User: Here is the target, an HNH domain-containing protein from Pseudomonadota: MPTAIQRHRHQAFQTQSQRCFYCGAPMWETDPSKFAAHFRLSIAEAGHFRCTAEHLVARKDGGKNIGANISAACLFCNRTRHRAANALPSEQFQKKVRQRLKQGKWHPPHILLALHMGISNRPSEE

And here is the starting minibinder: MSNFELKDFFDKNPYLLKARKTAEKIFELAEKAGIKLTDKDKTKIFKIGLEIHRFLERLEEKR

The predicted pose of the binder on its target:
């Protein structure tokens, strides 16, 4: 049986259409192989986009393992937010990520290009 | 935030779209000239596009 955190993460992942709460990039849950192949990324590069459970209120600040407090975020955004001793509140961190993405700075350029080309989903394979 | 807003933010990001469109025009010109571009070349061209459009966005924000 999956844990409560795992269930909430998966529910958030589905509700968010498999997109990161912060950066909006596509994510994967268990096996990076299809993700890496589709976007033409290495397995290591795809690792940045593993879906993680993101506590909106951090556990150290009293955040609970309930669905209302858990969103799905890619590993890179989750790790980056919580690396600092005083993690930004989730809404402020989201604004920061999005401002940096508007400048093309949050993810490396080769990853941004790979993701953006892969999500275009042209209706024809021409 | 709604699920539509998450996808649209990334997929329809005007900065990323502009940089990608600039890069794709250059890819097309290279192909017509018989120049073959590696993946590294394409990344460098996209990076230049990002720098150009980042600068232009800064100019517009100062209005």
């Amino acid at each position: 049986m999956p844990t409560a955190i795992q269930r909430h993460r998966h529910q958030a992942f589905q509700t968010q259409s498999q997109r990161c709460f912060y950066c909006g990039a596509p994510m994967w849950e268990t096996d990076p192989s299809k993700f890496a192949a589709h976007f033409r990324l290495s397995i290591a590069e795809a690792g940045h986009f593993r879906c993680t459970a993101e506590h909106l209120v951090a556990r150290k600040d009293g955040g609970k393992n309930i669905g209302a407090n858990i969103s799905a975020a890619c590993l890179f955004c989750n790790r980056t937010r919580h690396r600092a001793a005083n993690a930004l509140p989730s809404e402020q961190f989201q604004k920061k990520v999005r401002q940096r993405l508007k400048q093309g700075k949050w993810h490396p350029p080769h990853i941004l290009l790979a993701l953006h080309m892969g999500i275009s989903n042209r209706p024809s394979e021409e | 935030m709604s699920n539509f807003e998450l996808k649209d933010f990334f997929d329809k990001n005007p900065y990323l779209l502009k940089a990608r469109k600039t890069a794709e025009k250059i890819f097309e010109l290279a192909e017509k000239a018989g120049i073959k571009l590696t993946d590294k070349d394409k990344t460098k061209i996209f990076k230049i596009g990002l720098e150009i459009h980042r600068f232009l966005e800064r100019l517009e924000e100062k209005r």

Where does it sit?

Advisor: Binder F9 and F10 lie between the target's C23–A25 loop and its helical residues R98, L101, L115 and I119. The binder's second helix meets target H116, and its third covers target P109 to L113. All structures and binding outcomes here are computed, not measured. Each round starts from the parent, the best design so far.

User: Round 1 is N13E, at a loop residue that grazes target L101 and K102. True or false: binding changes very little.

Advisor: False; predicted binding deteriorates, so the parent stays. E13 rests against target K102, but the binder shifts and its L6 leaves target Q16 and F21. An acid beside a lysine apparently does not repay that disturbance.

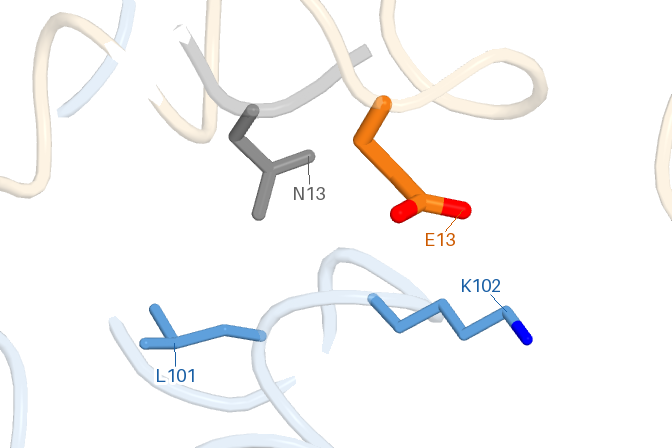
N13E beside target L101 and K102, with the old side chain gray, the new one orange and target residues blue. Dashes in these pictures mark polar contacts in a single prediction; the text counts only contacts that most of the models share.

User: In helix 1, F9 touches target C23, R98 and L101, and F10 touches target G24, A25, L115 and I119. Is F9N/F10V likely to hurt the interaction?

Advisor: Yes, it is predicted to, and the pair is dropped. N9 keeps those neighbors and hydrogen-bonds to the backbone of target Y22, while V10 retains only target A25 and L115. Removing both rings probably buries less hydrophobic surface.

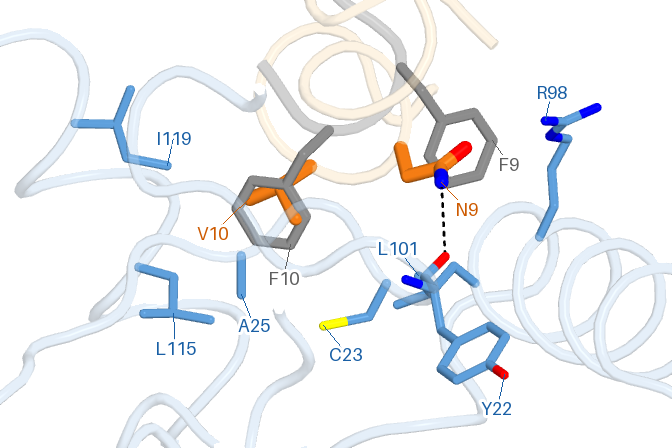
F9N/F10V with target Y22, C23, A25, L101 and L115.

User: N3 hydrogen-bonds to the target backbone at T15 and Q16, D11 forms a salt bridge with target R19, and K42 brushes target L113. Might N3D/D11K/K42L bind more poorly?

Advisor: Yes, far poorer binding is expected, and the parent stands. No reliable pose emerges. Lysine at position 11 could repel target R19, but its effect cannot be separated from the others.

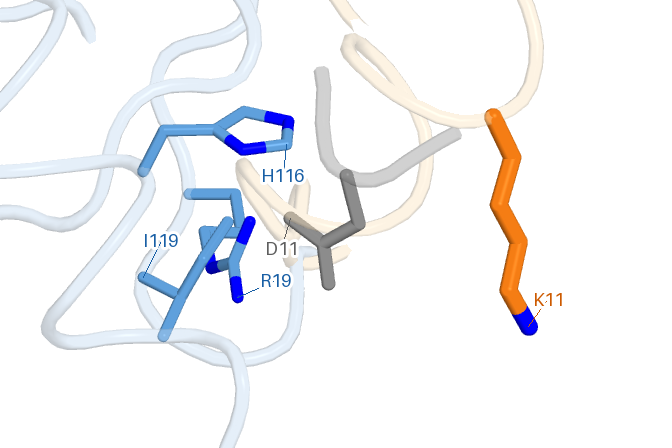
D11K laid onto the parent's pose, near target R19, H116 and I119.

User: F10W/D11I/R20Y changes that same ring and salt bridge, plus R20 in helix 2, which hydrogen-bonds to target H116. True or false: binding hardly moves.

Advisor: False; modelled binding weakens, and nothing is kept. W10 reaches further, to target L101, H107 and L112, I11 touches target I119, and Y20 hydrogen-bonds to the backbone of target L112. The lost salt bridge or the bulkier ring may outweigh these contacts.

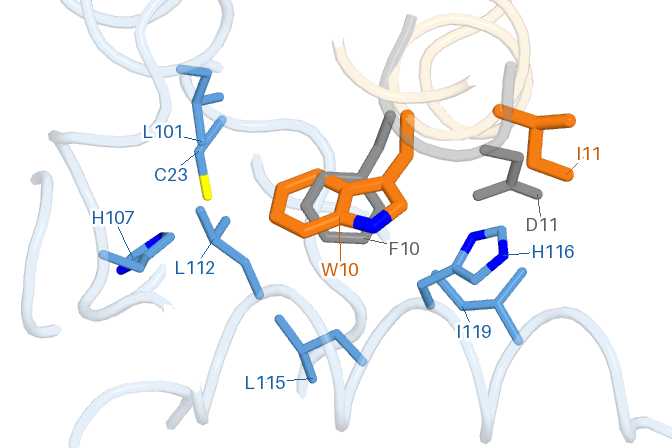
F10W/D11I among target L101, H107, L112, L115 and I119.

User: Would N3Y/F9M/L16K hurt? N3 lies against target Q16, F9 against target C23, R98 and L101, and L16 against target H116.

Advisor: Yes, the predicted damage is large, so the parent remains. The variant cannot be placed with confidence, leaving no contacts to show which substitution is responsible.

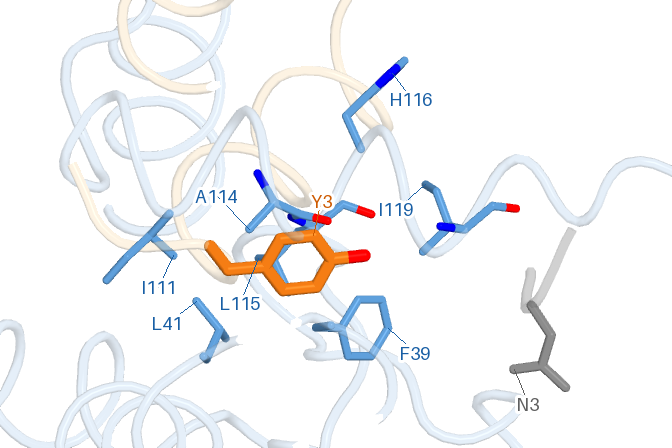
N3Y laid onto the parent's pose, with target F39, L115, H116 and I119.

User: Loop residue L6 touches target Q16 and F21, while L17 and R20 both meet target H116. Might L6V/L17K/R20L bind more poorly?

Advisor: No; it is predicted to bind better and becomes the parent. The binder shifts, with V6 settling against target P26, F39 and I119, L20 against target L113 and H116, and K17 making no lasting contact. Binder M1 and N3 gain backbone hydrogen bonds to target Q18, and N3 to R19 too. Nonpolar packing and an anchored N-terminus plausibly help, though no substitution earns the credit alone.

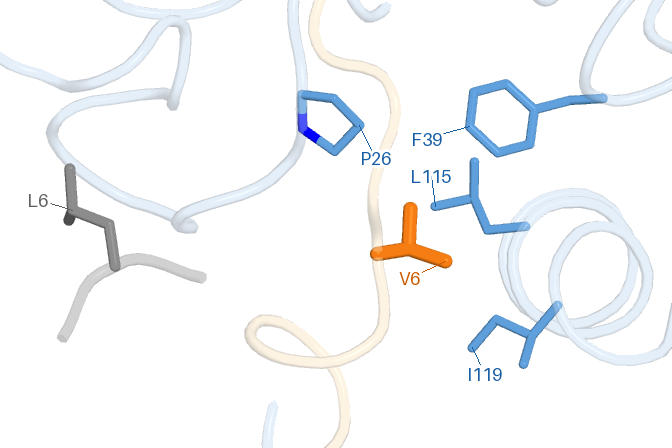
L6V near target P26, F39 and I119, with the old binder laid onto the new pose.

User: In this parent, K7 skims target I119, L20 meets target L113 and H116, and E57 has no regular partner. True or false: K7W/L20V/E57L makes little difference.

Advisor: False; predicted binding deteriorates sharply, and the set is discarded. W7 finds target R98, V20 loses target L113, and L57 stays unengaged. The pose shifts and the N-terminal backbone bonds disappear, which may account for the drop.

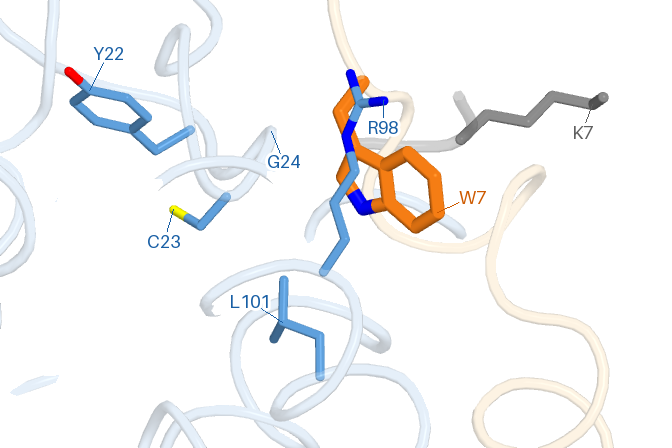
K7W near target C23, R98 and L101, with the old binder laid onto the new pose.

User: Is K7L alone likely to hurt, given that lysine's marginal contact with target I119?

Advisor: Yes, it is expected to hurt badly, so K7 stays. There is no dependable pose, and the lysine's slight contact does not explain so large an effect.

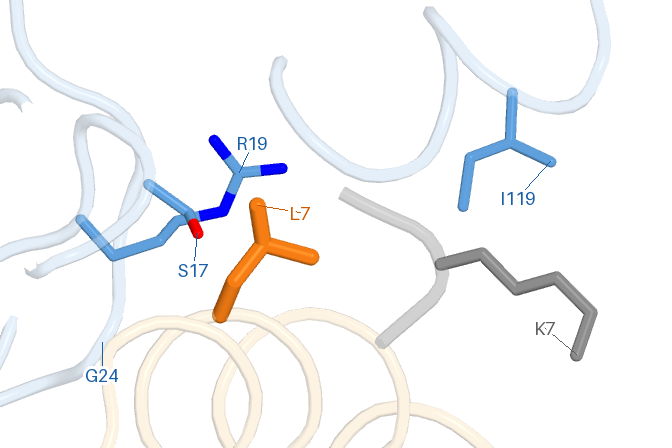
K7L laid onto the parent's pose, near target S17, R19, G24 and I119.

User: N13 now rests on target L101 and K102, and E24 in helix 2 hydrogen-bonds to target H116. Might N13P/E24W bind more poorly?

Advisor: Yes, much poorer binding is expected, and neither is kept. The binder's placement is uncertain. Proline could distort the loop, and tryptophan removes an acidic partner for the histidine, so either might contribute.

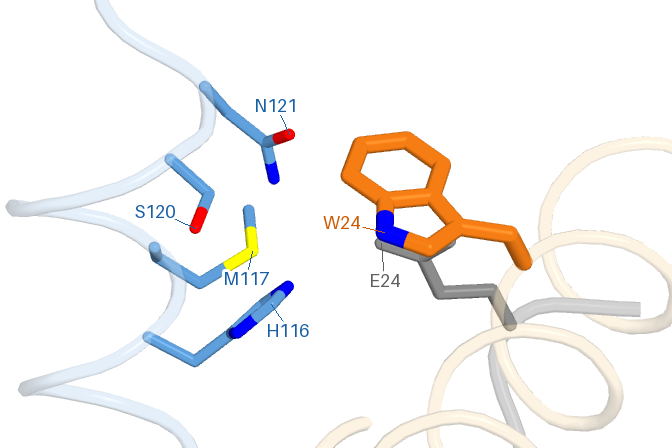
E24W with target H116, M117, S120 and N121.

User: F27, in helix 2, leans on target L113. True or false: F27T changes binding very little.

Advisor: False; computed binding falls steeply, so F27 stays. T27 has no stable contact, and although binder D8 gains a salt bridge with target R19, the N-terminal backbone bonds are lost. Threonine is probably too short and polar to cover target L113.

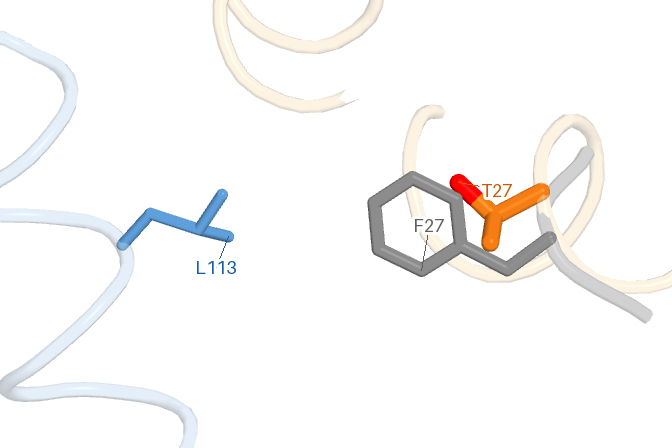
F27T beside target L113.

User: L16, early in helix 2, touches target L112. Is L16F likely to harm the interaction?

Advisor: Yes, a large loss is predicted, and leucine is retained. F16 meets target H116 instead, the binder shifts, and its N-terminal backbone bonds break. The ring may fit poorly where leucine sat, displacing the whole binder.

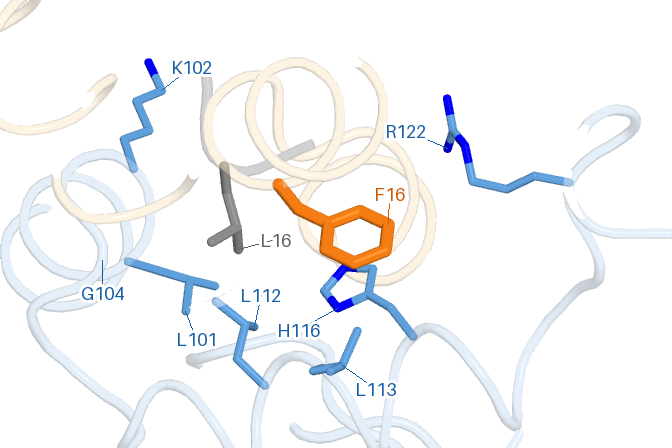
L16F with target L101, L112, L113 and H116.

User: Might F10W/L16Y/K42I bind more poorly? F10 now sits on target L115, H116 and I119, L16 on target L112, and K42 just reaches target L113.

Advisor: Yes, far poorer binding is expected, and the parent holds. W10 touches target G24, A25, L112 and L115, Y16 target L101 and L112, and I42 target H110 and L113. Yet the binder moves and again loses its N-terminal backbone bonds, perhaps pushed by the larger rings.

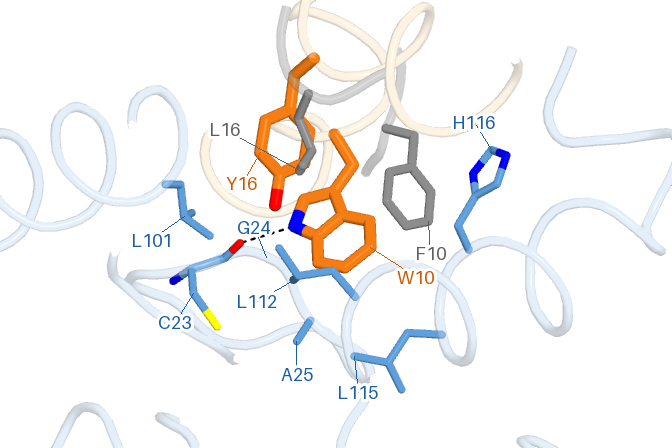
F10W/L16Y among target G24, A25, L101, L112 and L115.

User: N3 hydrogen-bonds to target Q18 and R19, and T43 in helix 3 touches target P109 and H110. True or false: N3L/T43F leaves binding about the same.

Advisor: False; predicted binding is much weaker, and both are dropped. No trustworthy pose results. Leucine's side chain cannot hydrogen-bond, and phenylalanine might crowd target P109, but both explanations are conjecture.

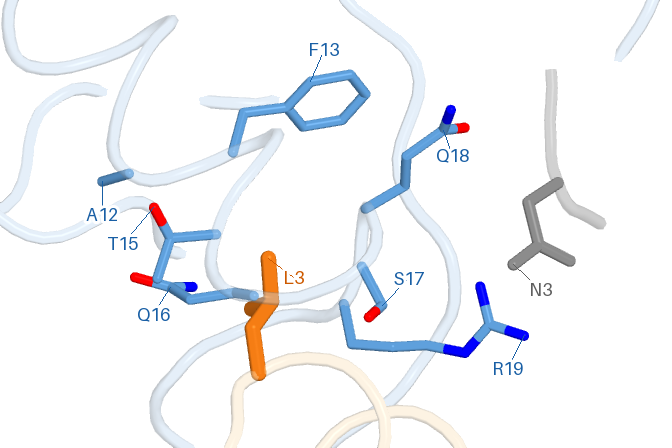
N3L laid onto the parent's pose, near target Q16, S17, Q18 and R19.

User: D8 in helix 1 has no persistent target contact, while E24 hydrogen-bonds to target H116. Would D8Q/E24D hurt?

Advisor: No, it is predicted to help, and this becomes the parent. Q8 remains unengaged, D24 keeps the bond to target H116, and binder F27 gains contact with target M117. The shorter acid may draw helix 2 closer, although removing the charge at position 8 could also matter.

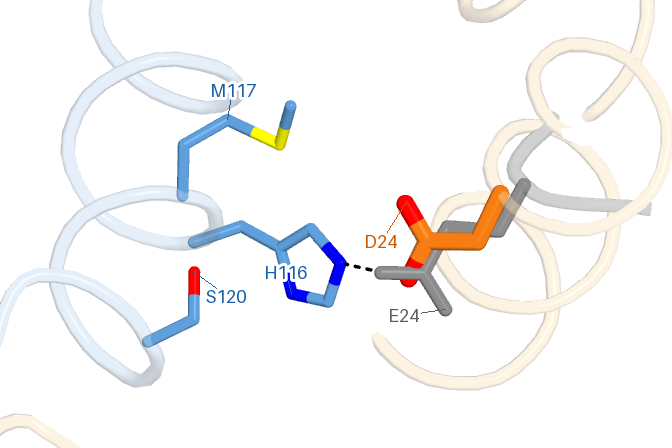
E24D with target H116, M117 and S120.

User: V6 nestles against target P26, F39 and I119, and F10 against target L115, H116 and I119. Might V6L/F10Y bind more poorly?

Advisor: Yes, far poorer binding is expected, so neither carries forward. L6 moves to target G24, A25 and L101, and Y10 hydrogen-bonds to the backbone of that L101. The shifted binder loses its backbone bonds to target Q18 and R19, suggesting that one or both larger side chains do not fit the parent's arrangement.

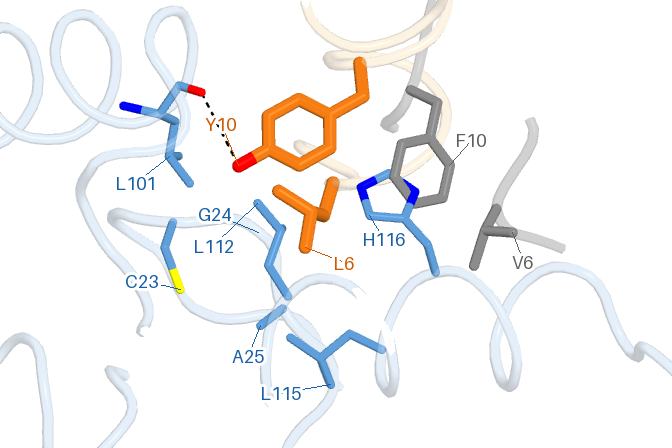
V6L/F10Y near target G24, A25, L101 and H116, with the old binder laid onto the new pose.

User: N3 bonds to target Q18 and R19, F4 lies on target K34, F35, H38 and F39, and F46 covers target P109 and L112. True or false: N3G/F4W/F46Y has little effect.

Advisor: False; modelled binding deteriorates greatly, and the parent stays. The binder adopts a different pose, with G3 only grazing target T15 to S17, W4 lacking a steady partner, and Y46 on target L113 and M117. Disturbing several anchors together probably costs too much.

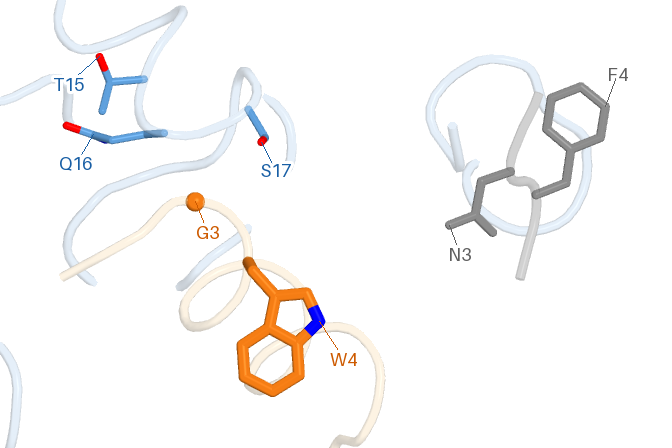
N3G/F4W with target T15, Q16 and S17, with the old binder laid onto the new pose.

User: K7L comes up again, on a parent where K7 has no consistent target contact. Is it likely to hurt here?

Advisor: Yes, a severe loss is again predicted, with no reliable pose, and lysine stays. Contacts do not explain it. Possibly another hydrophobic side chain beside the binding face encourages competing arrangements.

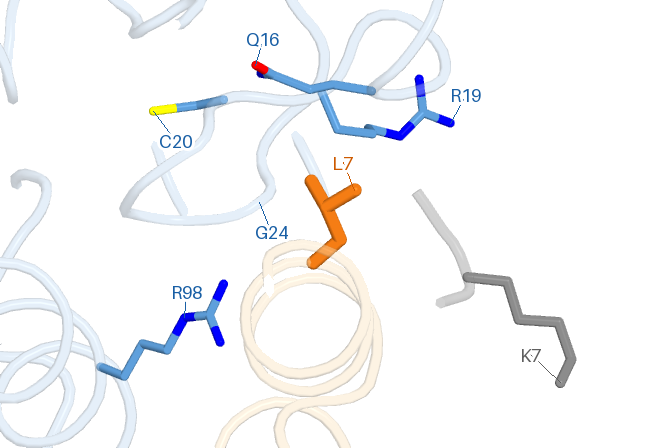
K7L laid onto the parent's pose, with target Q16, R19, G24 and R98.

User: Might F10Y alone bind more poorly? It adds a hydroxyl to the ring lying on target L115, H116 and I119.

Advisor: Yes, much poorer binding is expected, so F10 remains. Y10 spreads to target G24, A25, L101, H107 and L112 but leaves L115, and the shifted binder loses its N-terminal backbone bonds. A hydroxyl is costly to bury, which may drive the rearrangement despite the wider contact.

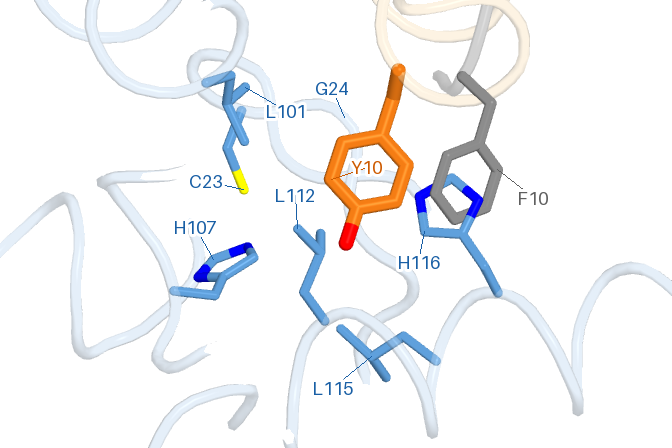
F10Y near target G24, L101, H107 and L112, with the old binder laid onto the new pose.

User: Binder D39, in helix 3, makes no lasting contact with the target. True or false: D39F changes binding very little.

Advisor: False; predicted binding improves, and the substitution is kept. The new ring lies across target H110, L113, A114 and M117, while binder F27 gives up target M117. Phenylalanine likely buries a mostly nonpolar patch that aspartate could not use.

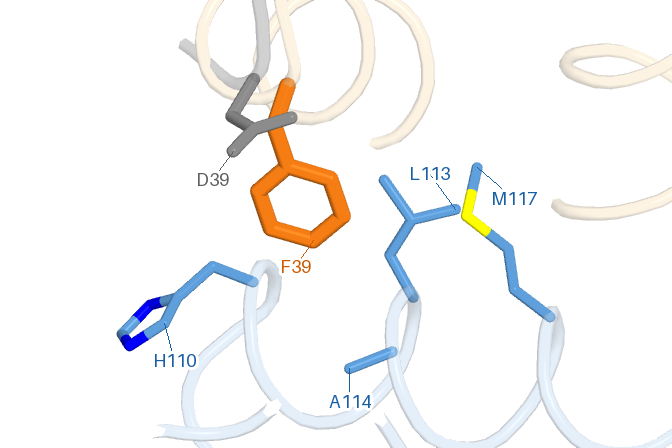
D39F with target H110, L113, A114 and M117.

User: Which design is best overall?

Advisor: The one carrying L6V/D8Q/L17K/R20L/E24D/D39F. It has a confidently modelled interface and is predicted to bind far better than the start.

Its sequence is: MSNFEVKQFFDKNPYLKKALKTADKIFELAEKAGIKLTFKDKTKIFKIGLEIHRFLERLEEKR

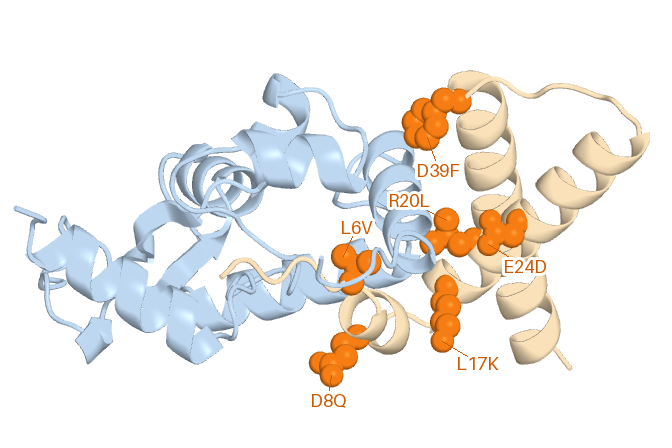
The final complex, with the target pale blue, the binder pale orange and side chains that differ from the start as orange spheres.

User: What does this target want from a binder?

Advisor: The predictions favor hydrophobic cover along the target's P109–I119 stretch, supplied by binder F10, L16, L20, F27, F39 and F46, with binder D24 offering a hydrogen bond to target H116. Single substitutions give the clearest evidence, supporting phenylalanine at binder positions 10, 27 and 39 and leucine at 16.

They also favor an anchored N-terminus. Binder M1, N3 and E5 make backbone hydrogen bonds to target Q18 or R19, aromatic F4 meets target F35 and F39, compact V6 sits by target P26, and F9 links the target's C23–A25 loop to its L101 and L112. Side-chain preferences there, and at binder positions 20 and 24, are less certain, since those residues change only in combinations or not at all.

The predictions argue against larger rings at binder position 10, aromatics at 16, a small polar residue at 27 and a hydrophobic replacement for K7. Extra contacts at one position are not favored when they come with a shift that releases the N-terminus from the target.